# Recognition of the phosphocarrier protein NPr by a helical minibinder

A histidine in a surface loop of the bacterial phosphocarrier protein NPr accepts and passes on a phosphoryl group. That histidine, together with a neighbouring patch of methionine, leucine and isoleucine, formed the target site for a three-helix minibinder of 65 residues. All structures and outcomes described here were computed, not measured.

Target sequence: MTKCTLKIVNEKGLHARASAKLVEVVEAFDAQAEVAKDGMSASGDSIMGLLMLAASKGTFIDVETSGPDAEALAEALTALVADKFGEGA

Starting binder sequence: MSRSERIRKLRREFDELLKRIRETGDEELRERAIQAAESLKEDYRDEDPDFYRFLEKFLKEARAI

Backbone model:
């Protein structure tokens, strides 16, 4: 089990395309992710759940990964968020 | 999971959200569901016209509650 806190740095935050990219990264690993913000949580394989977190630029999400690839997934998610979900902005 | 499967799951989830909003009157849930639908509509406008129309219908109904 791996835990980290990530700052949202892209302009649109955890909007539909960003949420979909997060789900795609999660699906690439033999692992699971739980993403939390402000007392709400969502599975990292759920676009709807992630959208409902409403994580905007400048806010933080708490990520917990589990399973055989938990650490690799946490590193990949950290990189994805830091890369602004590939959005340039 | 394929794009079609993701869209099918999202459609079911929105239907369930609308039912729950009507049953509970939860305003925060309604607002978050509207925000989610707006984000999907903006990002998927050209990728699935049927899903786009579904989202427009959902927004009309959720806003009327």

In the starting model, binder helix 1 lay across NPr's Ile47, Met48 and Met52, with binder Arg6 forming a salt bridge to target Glu27. Binder helix 2 ran from NPr's Met40, past Leu51, to the His15 loop. Each design was made from the running best, initially the starting binder, and compared with it. Edits were carried forward only if they improved the prediction.

## The methionine patch and its borders

The first design carried L10I+L17A+I21V. Binder Leu10 had rested on target Ile47 and Met48, and binder Leu17 on target Met48 and Met52, while binder Ile21 had no lasting contact. With these edits, predicted affinity fell steeply. Ile10 kept only Ile47 and Ala17 merely grazed Met48, although binder Arg6 and Lys9 gained contacts. Thinner coverage of Met48 may have mattered in this sequence, but so may an effect of I21V on the binder's own fold.

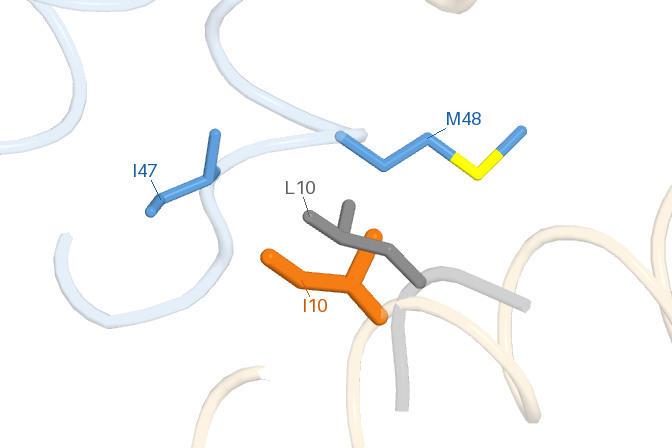
L10I beside target Ile47 and Met48, with the old side chain in gray, the new one in orange and target residues in blue. Each close-up shows one of several predicted models, with close polar atoms joined by dashes; the text counts only contacts that most of the models share.

In D43N+E47R, the edits replaced binder Asp43, which had hydrogen-bonded to NPr's His15 and the backbone of Ala16 and Arg17 while pairing with the charge of Arg17, and binder Glu47, which had brushed that arginine. The modelled complex was likely looser than with the running best. The binder adopted another pose, with Asn43 against target Glu24 and Arg47 salt-bridged to target Glu27. Removing two negative charges near Arg17 probably released this end of the interface.

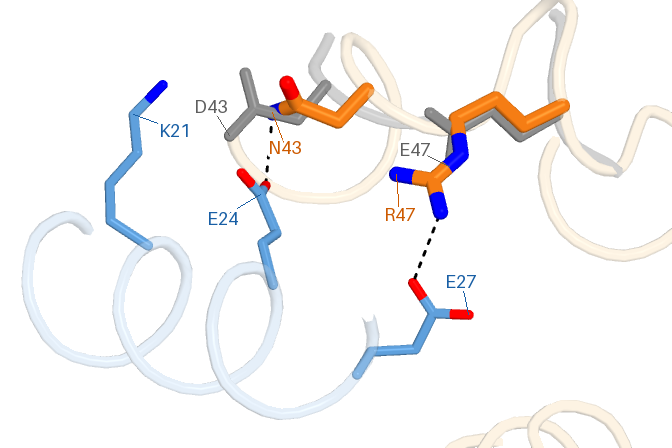
D43N+E47R near target Lys21, Glu24 and Glu27, with the old binder laid onto the new pose.

L10F+R32L altered binder Leu10, over target Ile47 and Met48, and binder Arg32, which had lain along target Met40 and Met52 and hydrogen-bonded to the latter's backbone. Compared with the running best, the pair produced much looser predicted binding. No reliable placement emerged, so crowding by the ring and loss of the arginine's reach both remained conjectures.

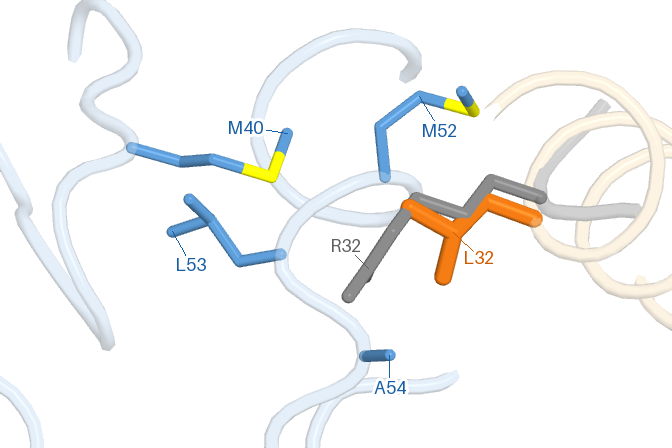
R32L beside target Met40, Met52, Leu53 and Ala54.

A36F+E42Y put aromatic rings in place of binder Ala36, which had touched target Leu51, and binder Glu42, the salt-bridge partner of target Lys12. With both in place, the binder was predicted to underperform the running best by a wide margin. Its position on NPr became uncertain. Where an alanine already reaches the target, a phenylalanine may have had no room, though the lost charge could also have contributed.

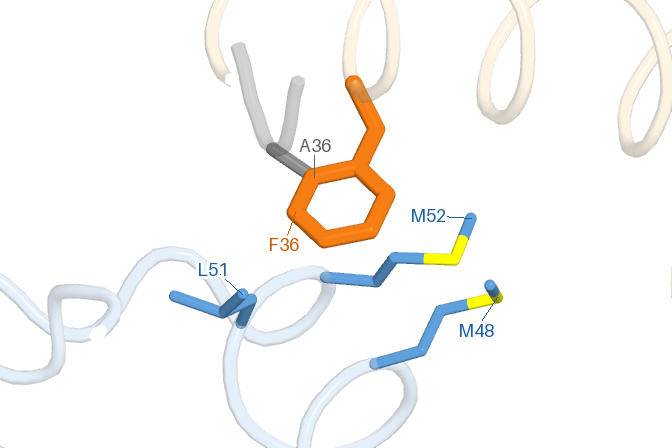
A36F facing target Met48, Leu51 and Met52.

L17I+A33V introduced β-branched side chains at binder Leu17, which had covered target Met48 and Met52, and binder Ala33, which had just reached Met52. Computed affinity dropped sharply. Ile17 retained both methionines, Val33 skimmed them, and binder Leu29 gained contact with Met52, so the contacts did not explain the loss. One possibility was that β-branching, which helices accommodate less readily, unsettled the binder.

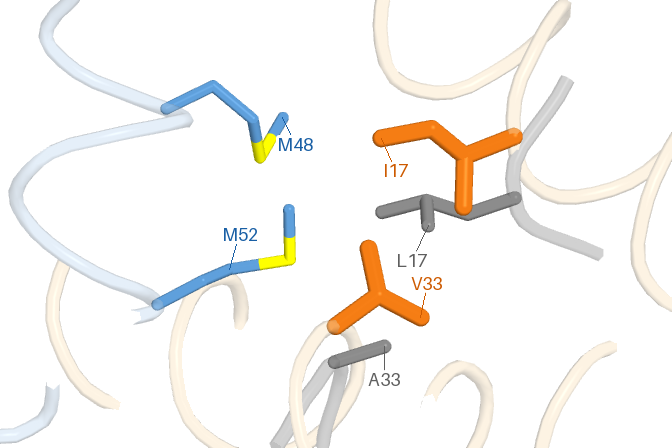
L17I+A33V next to target Met48 and Met52.

## The histidine loop and the face of helix 2

K9N+A33F+S39L changed binder Lys9, at the fringe of target Asp45 and Ser46, binder Ala33, at the edge of target Met52, and binder Ser39, which had hydrogen-bonded to the backbone of target Ala16. The complex was predicted to be far looser than with the running best, and it had no dependable geometry. A leucine side chain could not replace the serine's hydrogen bond, but the bulk of Phe33 was an equally plausible cause.

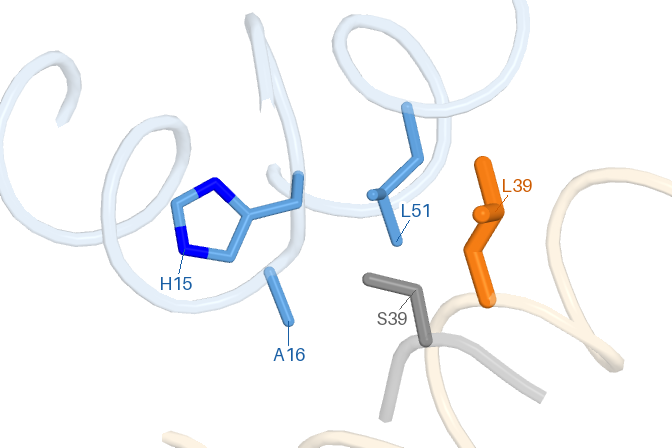
S39L near target His15, Ala16 and Leu51.

K9Y+S39H+D43W placed rings at binder Lys9, which had grazed target Asp45 and Ser46, and at binder Ser39 and Asp43, both hydrogen-bonded to the backbone of target Ala16. Relative to the running best, these edits gave much weaker computed binding. The model could not place the binder with confidence. Large rings probably fitted poorly where short polar groups had approached the target's main chain.

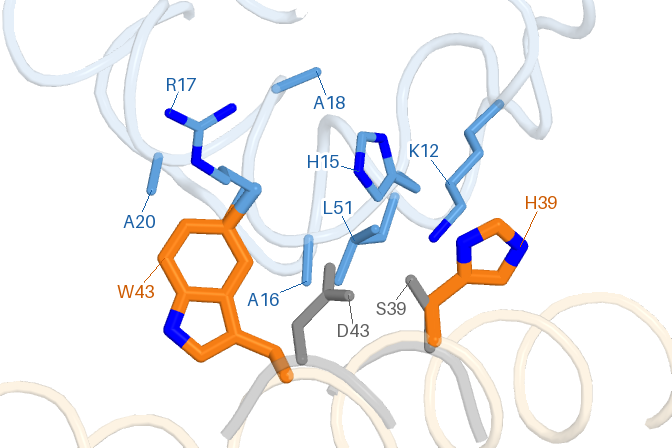
S39H+D43W around target His15, Ala16 and Arg17.

A36V+D43N enlarged binder Ala36, against target Leu51, and neutralized binder Asp43, against target His15, Ala16 and Arg17. So edited, the binder was expected to fall far short of the running best. No trustworthy pose was found. Ala16 and Arg17 begin a target helix, where exposed backbone NH groups generally welcome a negative charge, and this may explain why both designs bearing Asn43 fared poorly. Neither tested it alone.

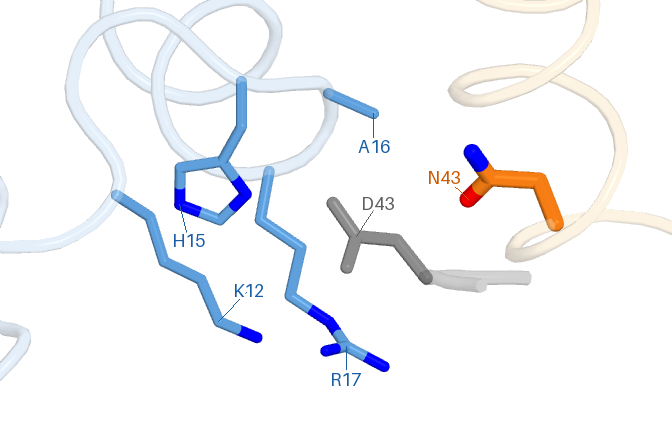
D43N beside target Lys12, His15, Ala16 and Arg17, with the variant laid onto the earlier design's pose.

K9R+R32M+D43F exchanged binder Lys9, near target Asp45 and Ser46, binder Arg32, on target Met40 and Met52, and binder Asp43, at the histidine loop. Predicted affinity declined greatly. Arg9 formed a salt bridge and a backbone hydrogen bond with Asp45, Met32 kept only Met52, and Phe43 lay on target Ala16, Arg17 and Ala20. Binder Leu10 also lost target Ile47. The new contacts apparently did not repay the loss of the aspartate's polar network and the other interactions.

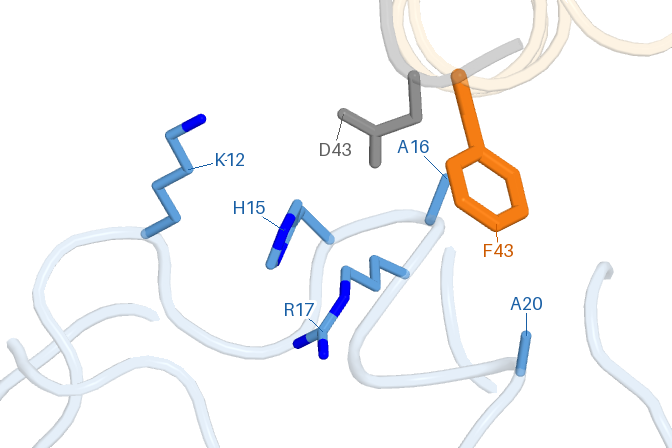
D43F among target His15, Ala16, Arg17 and Ala20.

Q35I+A36I+S39W made helix 2 more hydrophobic. Binder Gln35 had skirted target Leu51 and Ala54, binder Ala36 had met Leu51, and binder Ser39 had bonded to the backbone of target Ala16. The modelled complex was likely much looser than with the running best. It settled into no clear arrangement, perhaps because the added bulk held the helix away from NPr.

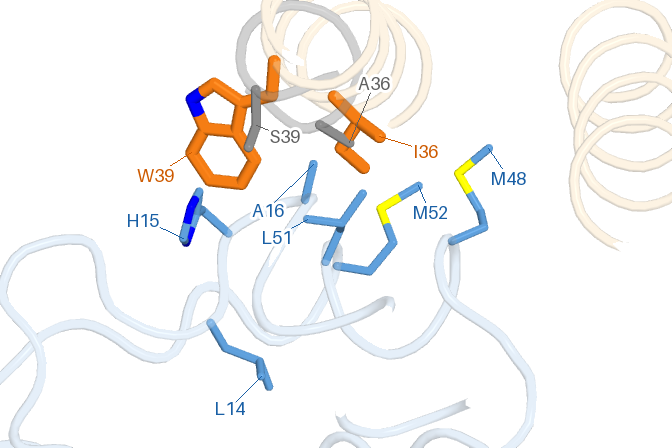
A36I+S39W opposite target His15, Ala16, Met48, Leu51 and Met52.

R32N+A36V shortened binder Arg32, which had spanned target Met40 and Met52, and branched binder Ala36, beside target Leu51. Against the running best, the combination produced far looser predicted binding. The pose was again unresolved. Every design that enlarged Ala36 had fared badly, which suggested a close fit at Leu51, although other edits always accompanied the change.

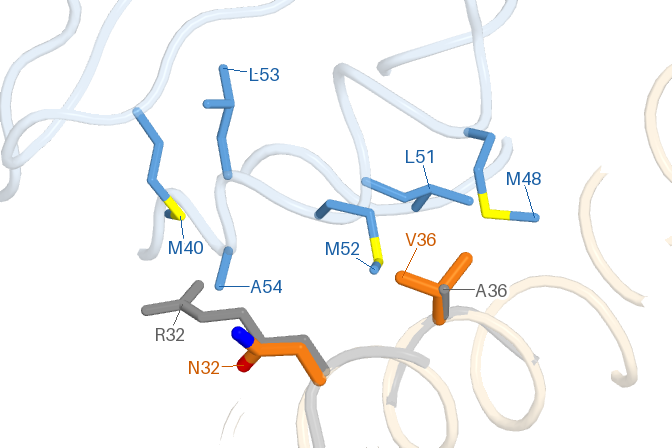
R32N+A36V near target Met40, Leu51 and Met52, with the variant laid onto the earlier design's pose.

D43E+E61K lengthened binder Asp43, the partner of target His15, Ala16 and Arg17, and reversed the charge of binder Glu61, a helix 3 residue with no persistent target contact. With these edits in place, the binder was predicted to outbind the running best, and both were carried forward. Glu43 rested against Ala16 and Arg17, without the aspartate's hydrogen bonds or salt bridge in this model, and Lys61 stayed off the interface. The contacts thus left the gain unexplained. A longer acid might have eased the spacing between the proteins, or Lys61 might have acted through overall charge.

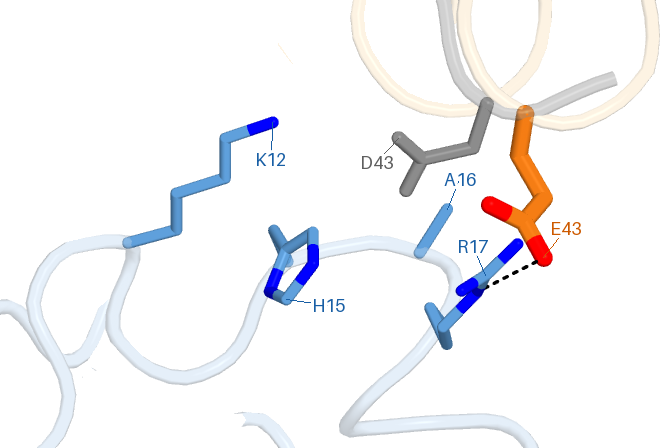
D43E beside target Lys12, His15, Ala16 and Arg17.

## Helix 1 and the surface around target Met48

F14Y+S39Q added a hydroxyl to binder Phe14, which had leaned on target Met48, and extended binder Ser39, hydrogen-bonded to the backbone of target Ala16. Computed affinity fell far below that of the new running best. Tyr14 still touched Met48, but Gln39 found no stable partner. Among other rearrangements, binder Leu17 lost Met48 and binder Ala36 lost target Leu51. The glutamine may have displaced helix 2, or the hydroxyl may have been costly in nonpolar surroundings.

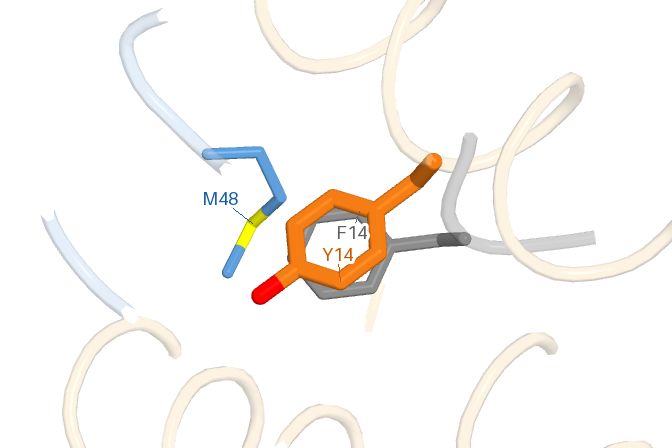
F14Y against target Met48.

In R11K+F14M+F54H, only binder Phe14 had held a regular target contact, with Met48; binder Arg11 and Phe54 had none. The complex was predicted to be tighter than with the running best, and this design took its place, carrying all three edits forward. Met14 remained on Met48 as the pose shifted. Binder Arg6 left target Glu27 for target Arg17 and Ala20, and the backbone of binder Met1 hydrogen-bonded to target Glu24. Binder Leu17 lost Met48, and binder Arg32 lost its bond to the backbone of target Met52. A flexible methionine possibly let the helices seat better than a rigid ring had, but its share could not be separated from the other edits.

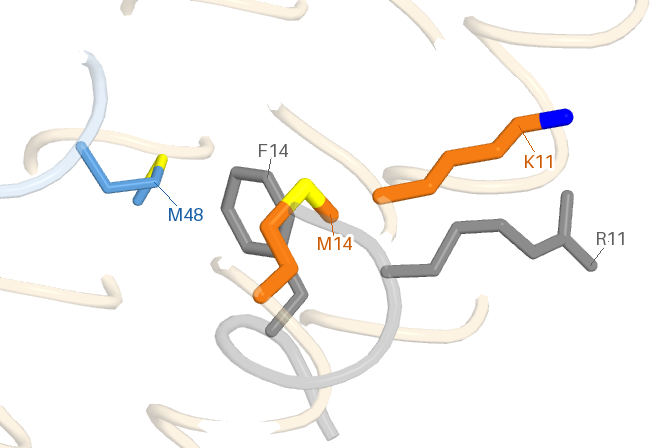
R11K+F14M with target Met48.

L10I+L17A revisited binder Leu10, on target Ile47 and Met48, and binder Leu17, now on target Met52 alone. Compared with the running best, the pair produced roughly equivalent predicted binding and was not retained. Ile10 kept Ile47 and Ala17 still reached Met52. Binder Arg6 returned to target Glu27, and binder Lys9 paired with target Asp45, perhaps offsetting the lost packing. The same edits had been part of the steep loss in the first design, which therefore probably depended on I21V or on the surrounding sequence.

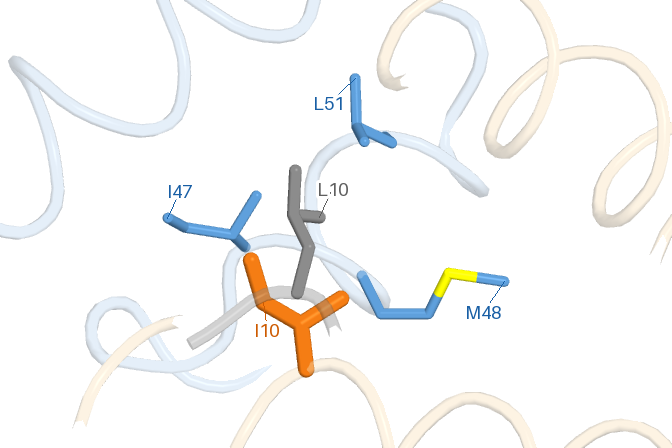
L10I near target Ile47, Met48 and Leu51.

K9H+R32E replaced binder Lys9, which by now lay on target Ile47 and hydrogen-bonded to the backbone of target Asp45, and binder Arg32, on target Met40 and Met52. In the prediction, this binder trailed the running best by a long way. It took a different pose, in which His9 had no lasting contact and Glu32 met target His15, Ala16 and Leu51, bonding to the Ala16 backbone. The new carboxylate may have competed for the site that binder Glu43 had occupied, drawing helix 2 out of register.

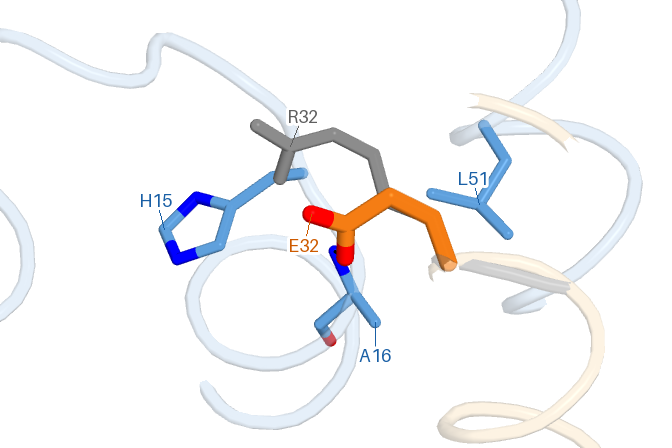
R32E beside target His15, Ala16 and Leu51, with the old binder laid onto the new pose.

L10Y+E13R+M14L changed binder Leu10, Glu13 and Met14, all of which had touched target Met48. Glu13 had also hydrogen-bonded to NPr's Ser46 and the backbone of Ile47 and Met48. Modelled affinity fell heavily. In an altered pose, Tyr10 lay on target Met48, Gly49 and Met52, Arg13 on target Met40 and Met52, and Leu14 on Met52. The glutamate had probably capped the target helix beginning at Ile47, a role arginine could not fill, although the other edits may also have moved the binder.

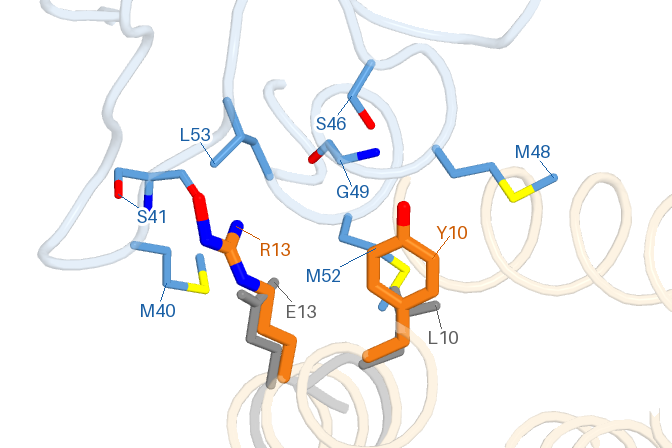
L10Y+E13R near target Met40, Ser46, Met48, Gly49 and Met52, with the old binder laid onto the new pose.

## The interface as a whole

The best design overall combined D43E+E61K with R11K+F14M+F54H. It was predicted to bind far better than the starting binder, and its interface was modelled with confidence.

Final binder sequence: MSRSERIRKLKREMDELLKRIRETGDEELRERAIQAAESLKEEYRDEDPDFYRHLEKFLKKARAI

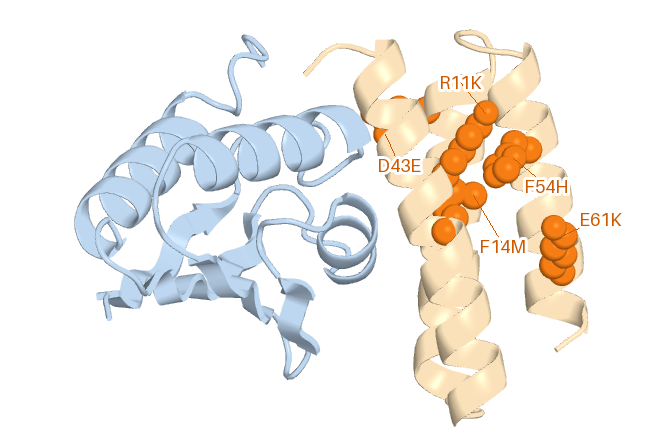
The final complex, with NPr in pale blue, the binder in pale orange and side chains that differ from the start as orange spheres.

The predictions favored a binder that offered a carboxylate to the start of each of two NPr helices. In the final model, binder Glu43 hydrogen-bonded to NPr's His15 and the backbone of Ala16 and Arg17, while binder Glu13 did the same for NPr's Ser46 and the backbone of Ile47 and Met48. Around these anchors, the favored surface was nonpolar and modest in bulk: binder Leu10 and Met14 covered the target's Ile47 and Met48 patch, binder Leu17 and Leu29 met target Met52, and binder Ala36 and Leu40 met target Leu51. The long basic side chains of binder Arg6, Lys9 and Arg32 lined the rim.

Because edits always came in groups, preferences at single positions remained inferences. Binder positions 10 and 17 tolerated isoleucine and alanine in the final sequence, and position 14 did best with methionine. The predictions argued against removing the acid at binder position 13 or 43, replacing Arg32, or enlarging the small residues at positions 33, 36 and 39, where helix 2 appeared to need a close approach to NPr.